# An antibody against ribosome hibernation promoting factor

A positively charged lysine in a loop is the most distinctive residue of this site on the ribosome hibernation promoting factor of Verrucomicrobiota. Both chains of the starting antibody Fv reach it.

Target: MQIQWNPQGIKLTAPLYSYIEKKLQKLKRYEDRIVAAHVTVQHDPPKASLNKQAFVVKVHLSLPGPDLHAEDHGHDLYQAIDLITDRLEGQLRRRKTELTEKRRHESREAKGEVHSGPPPE

Starting antibody: VH: QVQLVQSGAEVKKPGSSVKVSCKASGYTFTKYLVNWVRQAPGQGLEYLGIIDPKYDVTNYNEKFKGRVTITADKSTSTAYMELSSLRSEDTAVYYCAREDNGYIPGVETELVWGQGTMVTVSS VL: DVVMTQSPLSLPVTLGQPASISCRSSQSLVDSDGNTYLYWFQQRPGQSPRRLIYQASKRVSGVPDRFSGSGSGTDFTLKISRVEAEDVGVYYCMQDLRPPLTFGQGTKLEIK

The predicted pose of the binder on its target:
């Protein structure tokens, strides 16, 4: 997996690089053909809000078939990375489930009339 | 005052390991990153790796991956660097250096160096 | 790894004259945020290194104004407008954009 880094208003420290890379590499458990990950890490100036969460992480996964996008935020950059990894995990699991169900549906349509058995009683 | 005090000089045989300590004082240890850099006699600076003591997360120069281990003990405010399978070319002064754990670019960060630890590897 | 190349590696200079040291990186050191992650260090004989310049051109507090940094992208220069005896030592450029941090080979400044 190739990782493209896009820090905006934030310096990526070497430990942070390692942490993000390690978290993204674990996504291979759900899809081993991830081509690239585009990682945007933002430190936005405070908005007029009661919340001081100024860190945003965005990830775009380039995949065979439809790509995946996720965004999470937090007051702690490591927290935001943990959250986005969990979100991408969920998205990858749902994508795999949908592809499996599509293949089952296409297989039933192609063979349904040939393989019809007698109705049960 | 901010200080990084390193352990004393060591003489080691090839194939052994060395563990250099870097005791921090005068600041909140978990607010700063600790880098490790070495310098062979008459040569330039070479980066070994870094630790974020707050999260216990490291990054290593790939040249040394598998031989270098960087750790931190928050209770004693001490960082450690261990280099294994020593060779004569590992003879160098080893430095720890404190770096601000800030995420804001363009701001001057204070960089404080330890006094250095001479490690001599000879048969 | 980002390769940092300094020239010259040895720089004999007459007291009171200017000095110039070049540093070239194998990749741009300008991030998408517009900041440049290039640093200059000085190491006097028998001492630990100290930082002179951060962000390619900004002088660290307490560094004399005869030191200046310039450049962008991949090409950078450290200048000393009038060399003094205490400027003897080795000068390193360093990048902190992409891990691992990498240094140039060093430029040894000597008084001739």
């Amino acid at each position: 997996m190739q990782i493209q880094w896009n820090p905006q208003g934030i310096k990526l420290t070497a430990p942070l690089y390692s942490y993000i890379e390690k978290k993204l590499q674990k996504l291979k458990r759900y899809e081993d053909r991830i081509v690239a990950a585009h990682v945007t890490v933002q430190h936005d100036p405070p908005k007029a809000s009661l919340n001081k969460q100024a860190f945003v992480v965005k990830v775009h996964l380039s995949l065979p078939g439809p790509d995946l996008h996720a965004e999470d935020h937090g007051h702690d950059l490591y927290q935001a990375i943990d959250l986005i990894t969990d979100r991408l995990e969920g998205q990858l699991r749902r994508r795999k489930t949908e592809l499996t169900e599509k293949r089952r549906h296409e297989s039933r349509e192609a063979k349904g009339e040939v393989h019809s058995g007698p109705p049960p009683e | 005052q901010v200080q990084l005090v390193q352990s004393g000089a060591e003489v080691k045989k090839p194939g052994s390991s060395v563990k250099v300590s870097c005791k921090a004082s005068g600041y909140t240890f978990t607010k700063y990153l600790v880098n490790w850099v070495r310098q062979a006699p008459g040569q330039g600076l070479e980066y070994l790796g870094i630790i974020d003591p707050k999260y216990d997360v490291t990054n290593y120069n790939e040249k040394f991956k598998g031989r270098v281990t960087i750790t931190a003990d928050k209770s004693t405010s001490t960082a450690y660097m261990e280099l294994s399978s020593l060779r004569s070319e590992d003879t160098a002064v080893y430095y720890c250096a404190r770096e601000d754990n800030g995420y804001i670019p363009g701001v001057e960060t204070e960089l404080v160096w330890g006094q250095g630890t001479m490690v001599t590897v000879s048969s | 790894d980002v390769v940092m190349t300094q020239s010259p590696l040895s720089l004999p200079v007459t007291l009171g004259q200017p000095a110039s040291i070049s540093c070239r990186s194998s990749q741009s050191l300008v991030d998408s945020d517009g900041n440049t992650y290039l640093y200059w260090f000085q190491q006097r004989p028998g001492q630990s290194p100290r930082r002179l310049i951060y962000q390619a051109s900004k002088r660290v507090s307490g560094v004399p104004d005869r030191f200046s940094g310039s450049g962008s992208g991949t090409d950078f220069t450290l200048k000393i407008s009038r060399v003094e005896a205490e400027d003897v030592g080795v000068y390193y450029c360093m990048q902190d954009l992409r891990p691992p941090l990498t240094f140039g080979q060093g430029t040894k400044l000597e008084i001739k």

That lysine is target K11. Numbering is sequential along each chain and follows no antibody scheme. Every structure and binding outcome here is computed, not measured.

## The loop around target K11

Q: What happens with heavy-chain Y103D and P105Y together? Y103 lies against target I10, L16, F55 and L77 and shares a backbone hydrogen bond with K11, while P105 rests on target G9 and I10.

A: The mutant is predicted to bind worse, and the starting antibody remains the working design. The model cannot place the mutant reliably. A charge probably suits the hydrophobic patch poorly, but either substitution could be responsible.

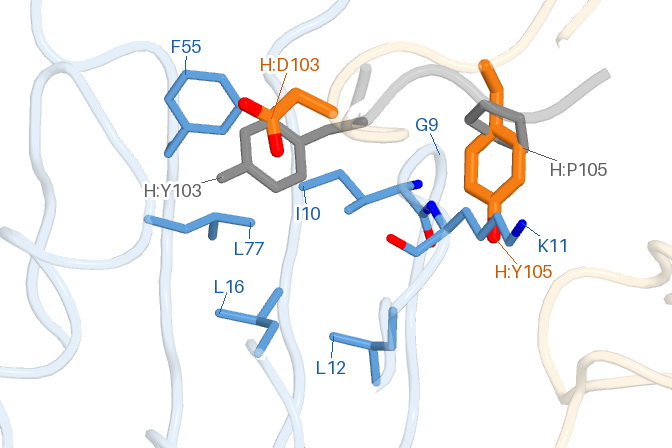
Heavy-chain Y103D and P105Y, with old side chains gray, new ones orange, and target residues including G9, I10, L16, F55 and L77 blue. The close-ups each come from a single predicted structure, whose polar contacts are dashed; the discussion ignores those that don't recur across predictions.

Q: What about heavy-chain P105D alone, replacing the proline on target G9 and I10?

A: Predicted affinity is lower, so the proline stays. The new contacts are uncertain. Proline's ring may both shape the antibody loop and supply a compact nonpolar surface.

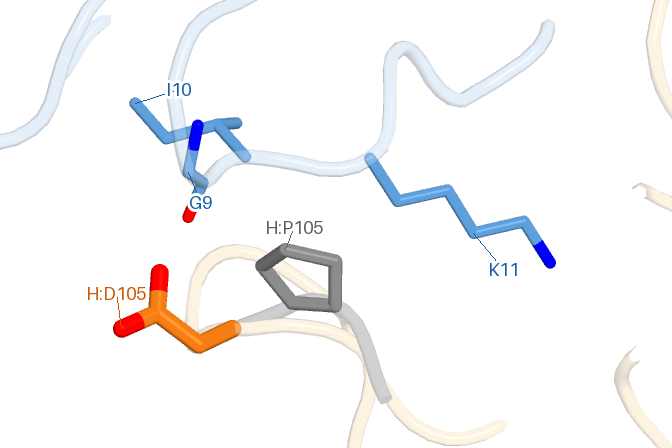
Heavy-chain P105D beside target G9, I10 and K11.

Q: Light-chain D33 only grazes target P7, G9 and I10. What does D33E do?

A: The modelled interface improves, and D33E enters the working design. Glutamate lies against target Q8 and hydrogen-bonds to the backbone of G9, although light-chain R98 loses its hydrogen bond to target Y17. Since the charge is unchanged, extra reach is the likely benefit.

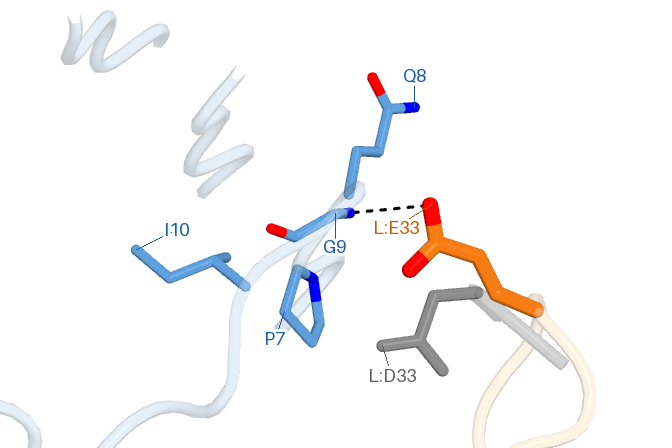
Light-chain D33E with target P7, Q8, G9 and I10.

## The target's helices and the CDR3 loops

Q: Heavy-chain V57 sits against target P15 and Y19. How does V57W fare?

A: It is expected to be a far weaker binder and is dropped. No dependable arrangement emerges, perhaps because tryptophan is too bulky for the space valine fills.

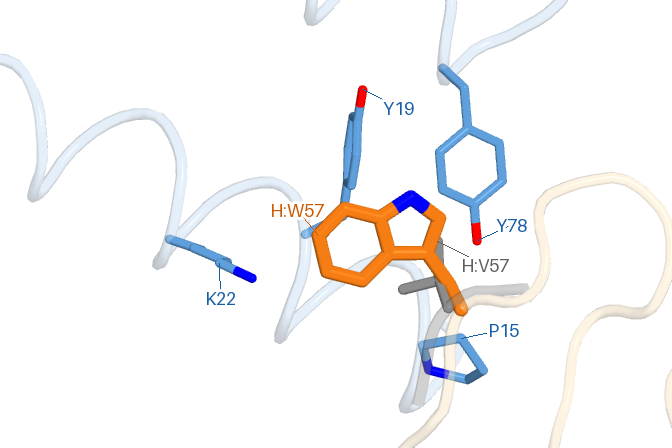
Heavy-chain V57W near target P15, Y19, K22 and Y78.

Q: What if heavy-chain Y103D comes with light-chain L97F? The tyrosine covers target I10, L16, F55 and L77, while the leucine merely brushes target Y17.

A: This mutant is far less likely to bind, by the model, and is set aside. Its contacts cannot be assigned. Losing the aromatic ring is a plausible cause, though the pair does not isolate it.

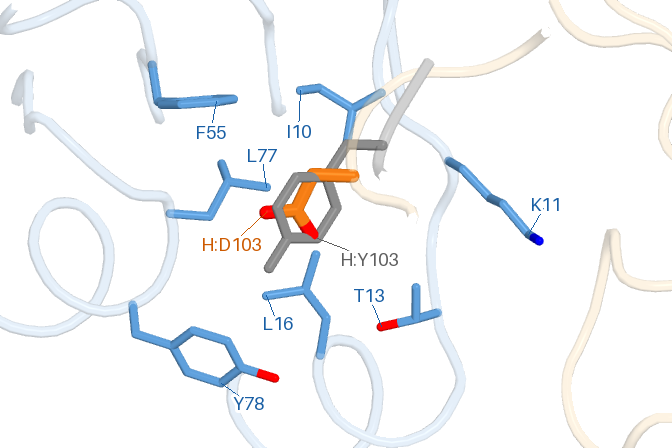
Heavy-chain Y103D with target I10, K11, L16, F55 and L77.

Q: Heavy-chain G102 has no consistent contact with the target. What follows from G102S?

A: Predicted affinity is higher, and the working design takes the serine. It scarcely touches target K11, while heavy-chain E99 loses its salt bridge to that lysine and heavy-chain I104 leaves target H43. These contacts do not explain the gain. Serine may restrict a flexible loop.

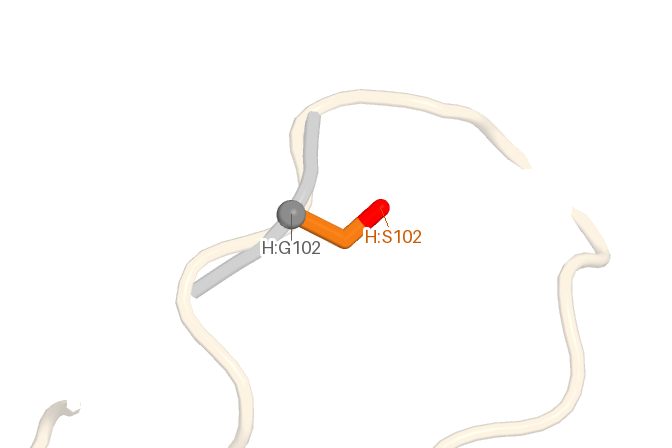
Heavy-chain G102S, with no target residue near enough to draw.

## The CDR-H2 face

Q: Heavy-chain V57 now touches target Y78 as well as P15 and Y19. What does V57L change?

A: The modelled interface deteriorates, so valine remains. Leucine keeps both tyrosines but loses P15, and the return of the heavy-chain E99 salt bridge does not compensate. Together with V57W, this suggests a space sized for a small side chain.

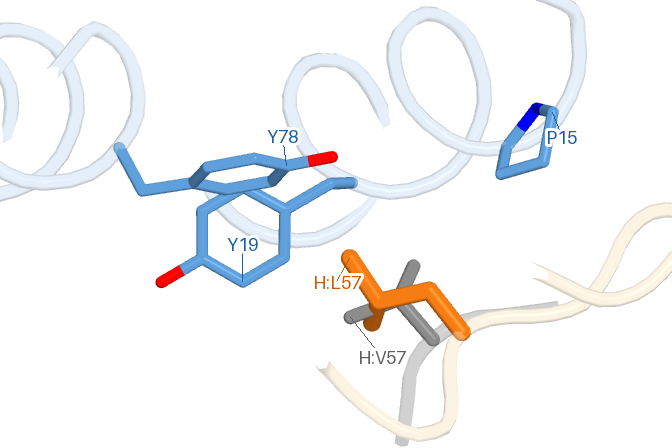
Heavy-chain V57L with target P15, Y19 and Y78.

Q: How do heavy-chain D52H and L111N do together? D52 rests on target P15 and hydrogen-bonds to Y78, whereas L111 makes no lasting target contact.

A: The pair is predicted to bind far worse, and neither is kept. Its placement is uncertain. Histidine might disrupt the bond to Y78, or asparagine might unsettle CDR-H3.

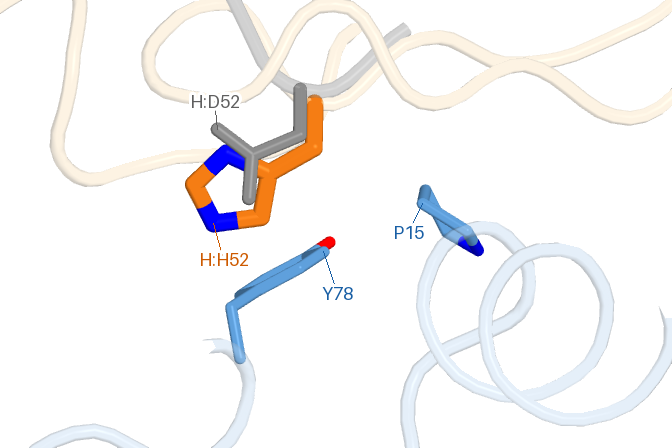
Heavy-chain D52H, laid onto the earlier design's pose, with target P15 and Y78.

Q: Heavy-chain T58 hydrogen-bonds through its backbone to target S18. What is the effect of T58L?

A: A weaker binder is expected, so threonine stays. The backbone bond survives and heavy-chain E99 regains its salt bridge, leaving the loss unexplained by contacts. Threonine may better support the local backbone shape.

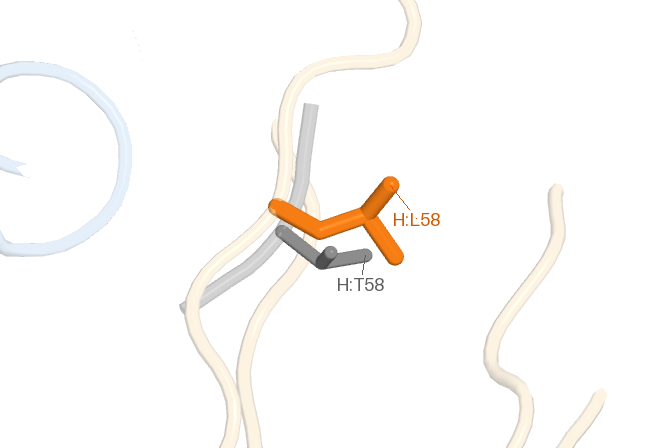
Heavy-chain T58L, with no target residue within drawing distance.

## Around target T13, A14 and Y17

Q: Heavy-chain L33 contacts target T13, and light-chain P99 contacts target A14 and Y17. What comes of L33H with P99M?

A: Predicted affinity is lower, and the working design is unchanged. Histidine keeps T13 and adds target P15, but methionine holds only A14, and heavy-chain V57 loses target Y78. The lost packing may outweigh the addition, though the substitutions cannot be judged separately.

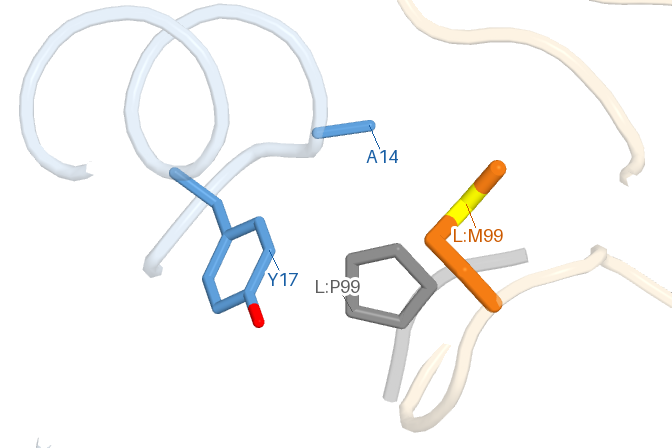
Light-chain P99M beside target A14 and Y17.

Q: Light-chain L97 skims target Y17, and light-chain L101 has no stable target contact. What comes of L97F with L101Y?

A: The mutant is predicted to bind better, and both substitutions are carried forward. F97 still only skims Y17, but Y101 presses against target A14 and hydrogen-bonds to its backbone. Light-chain R98 now lies against and hydrogen-bonds to target Y17, while heavy-chain Y103 loses target I10. The new tyrosine's reach and hydroxyl offer a plausible explanation, but neither substitution is tested alone.

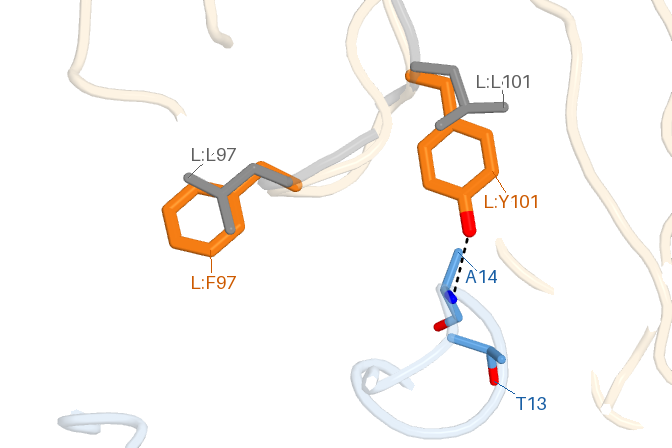
Light-chain L101Y and L97F with target T13 and A14.

## The CDR-L1 and CDR-H2 flanks

Q: What about light-chain S32N with Y37L? S32 now has only faint contact with target N6 and P7, and Y37 lies against target K11.

A: By the model, binding is less likely, so both are discarded. Asparagine hydrogen-bonds to N6 and the P7 backbone, and heavy-chain L33 gains target P15, but L37 has no steady hold on the target. The ring against lysine's long side chain may matter more than the added bonds.

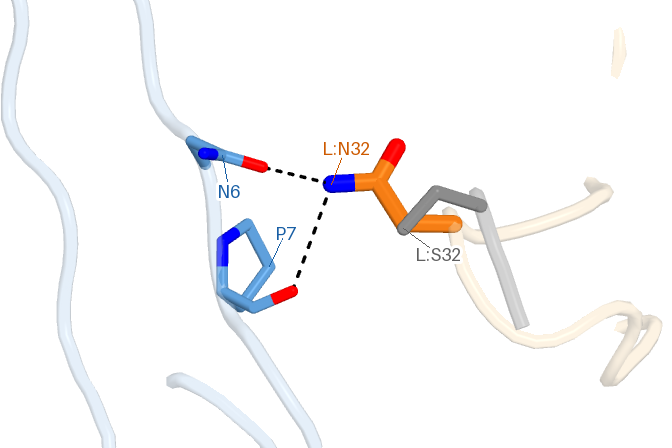
Light-chain S32N with target N6 and P7.

Q: What if heavy-chain V57L accompanies light-chain E33N? V57 touches target P15, Y19 and Y78, while E33 rests on target Q8 and bonds to the G9 backbone.

A: Predicted affinity is far lower, and neither is adopted. Leucine again loses P15, and asparagine keeps the G9 bond but loses Q8. The drop exceeds that of V57L alone on an earlier working design, suggesting that glutamate's length or charge also counts.

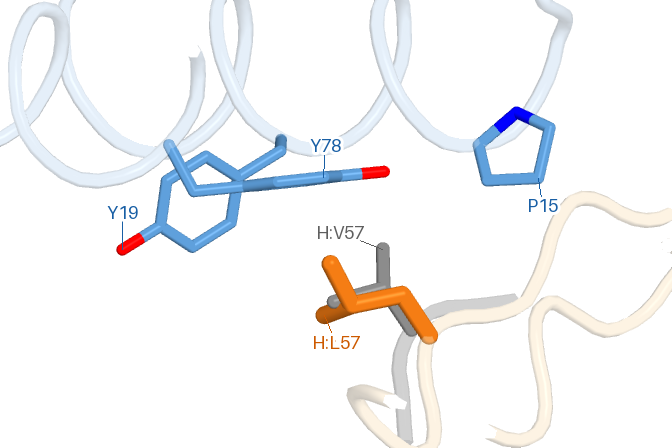
Heavy-chain V57L near target P15, Y19 and Y78.

Q: How does heavy-chain D52L with Y103W fare? D52 meets target P15 and Y78, and Y103 now covers target T13, L16, F55 and L77 while bonding to the K11 backbone.

A: The modelled interface deteriorates sharply, and the mutant is rejected. No trustworthy contacts emerge. Leucine's side chain cannot hydrogen-bond to Y78, and tryptophan may crowd the hydrophobic patch, so either could contribute.

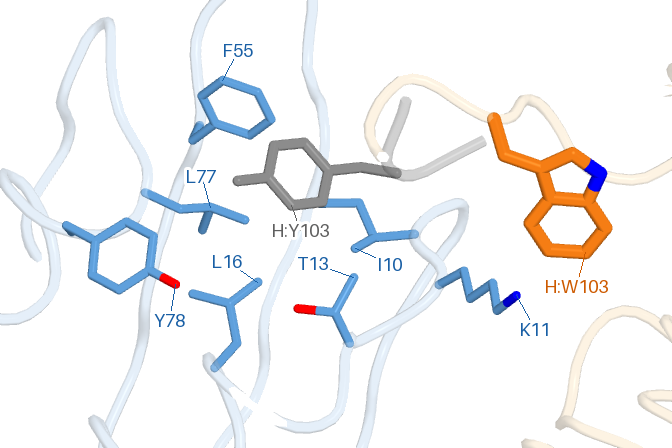
Heavy-chain Y103W with target K11, T13, L16, F55 and L77.

Q: Heavy-chain D52 touches target P15 and hydrogen-bonds to Y78. What does D52E do?

A: Predicted affinity is about the same, and the working design keeps aspartate. Glutamate preserves both interactions and adds packing against Y78, while heavy-chain Y103 regains target I10. A carboxylate of either length seems to serve.

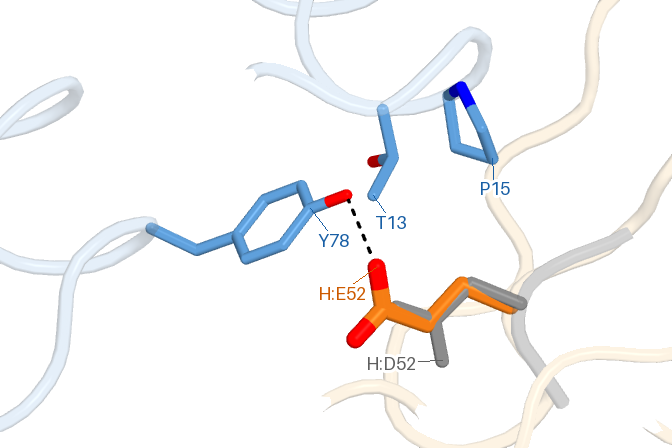
Heavy-chain D52E with target T13, P15 and Y78.

## The whole interface

The best design carries heavy-chain G102S and light-chain D33E, L97F and L101Y. It is predicted to bind far better than the start, with moderate confidence in its modelled interface.

Final antibody: VH: QVQLVQSGAEVKKPGSSVKVSCKASGYTFTKYLVNWVRQAPGQGLEYLGIIDPKYDVTNYNEKFKGRVTITADKSTSTAYMELSSLRSEDTAVYYCAREDNSYIPGVETELVWGQGTMVTVSS VL: DVVMTQSPLSLPVTLGQPASISCRSSQSLVDSEGNTYLYWFQQRPGQSPRRLIYQASKRVSGVPDRFSGSGSGTDFTLKISRVEAEDVGVYYCMQDFRPPYTFGQGTKLEIK

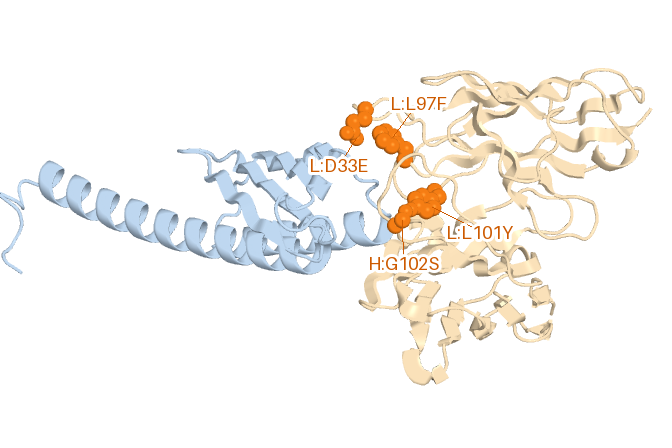
The final complex, with the target pale blue, the antibody pale orange, and side chains that differ from the start as orange spheres.

The predictions favor surrounding target K11 with acids, heavy-chain E99 and light-chain D96, and with the ring of light-chain Y37, although the E99 salt bridge comes and goes. On the heavy chain, they favor tyrosine at 103 over target L16, F55 and L77, proline at 105, compact valine at 57, and a carboxylate at 52 facing target Y78. Serine at 102 and threonine at 58 are preferred for less clear reasons.

On the light chain, they favor side chains that reach the target's backbone: glutamate at 33 for G9 and, tested only alongside F97, tyrosine at 101 for A14.

They argue against enlarging heavy-chain V57 or putting aspartate in place of heavy-chain P105. On the evidence of paired substitutions, they also disfavor removing the acid at heavy-chain 52 or replacing heavy-chain Y103 or light-chain Y37.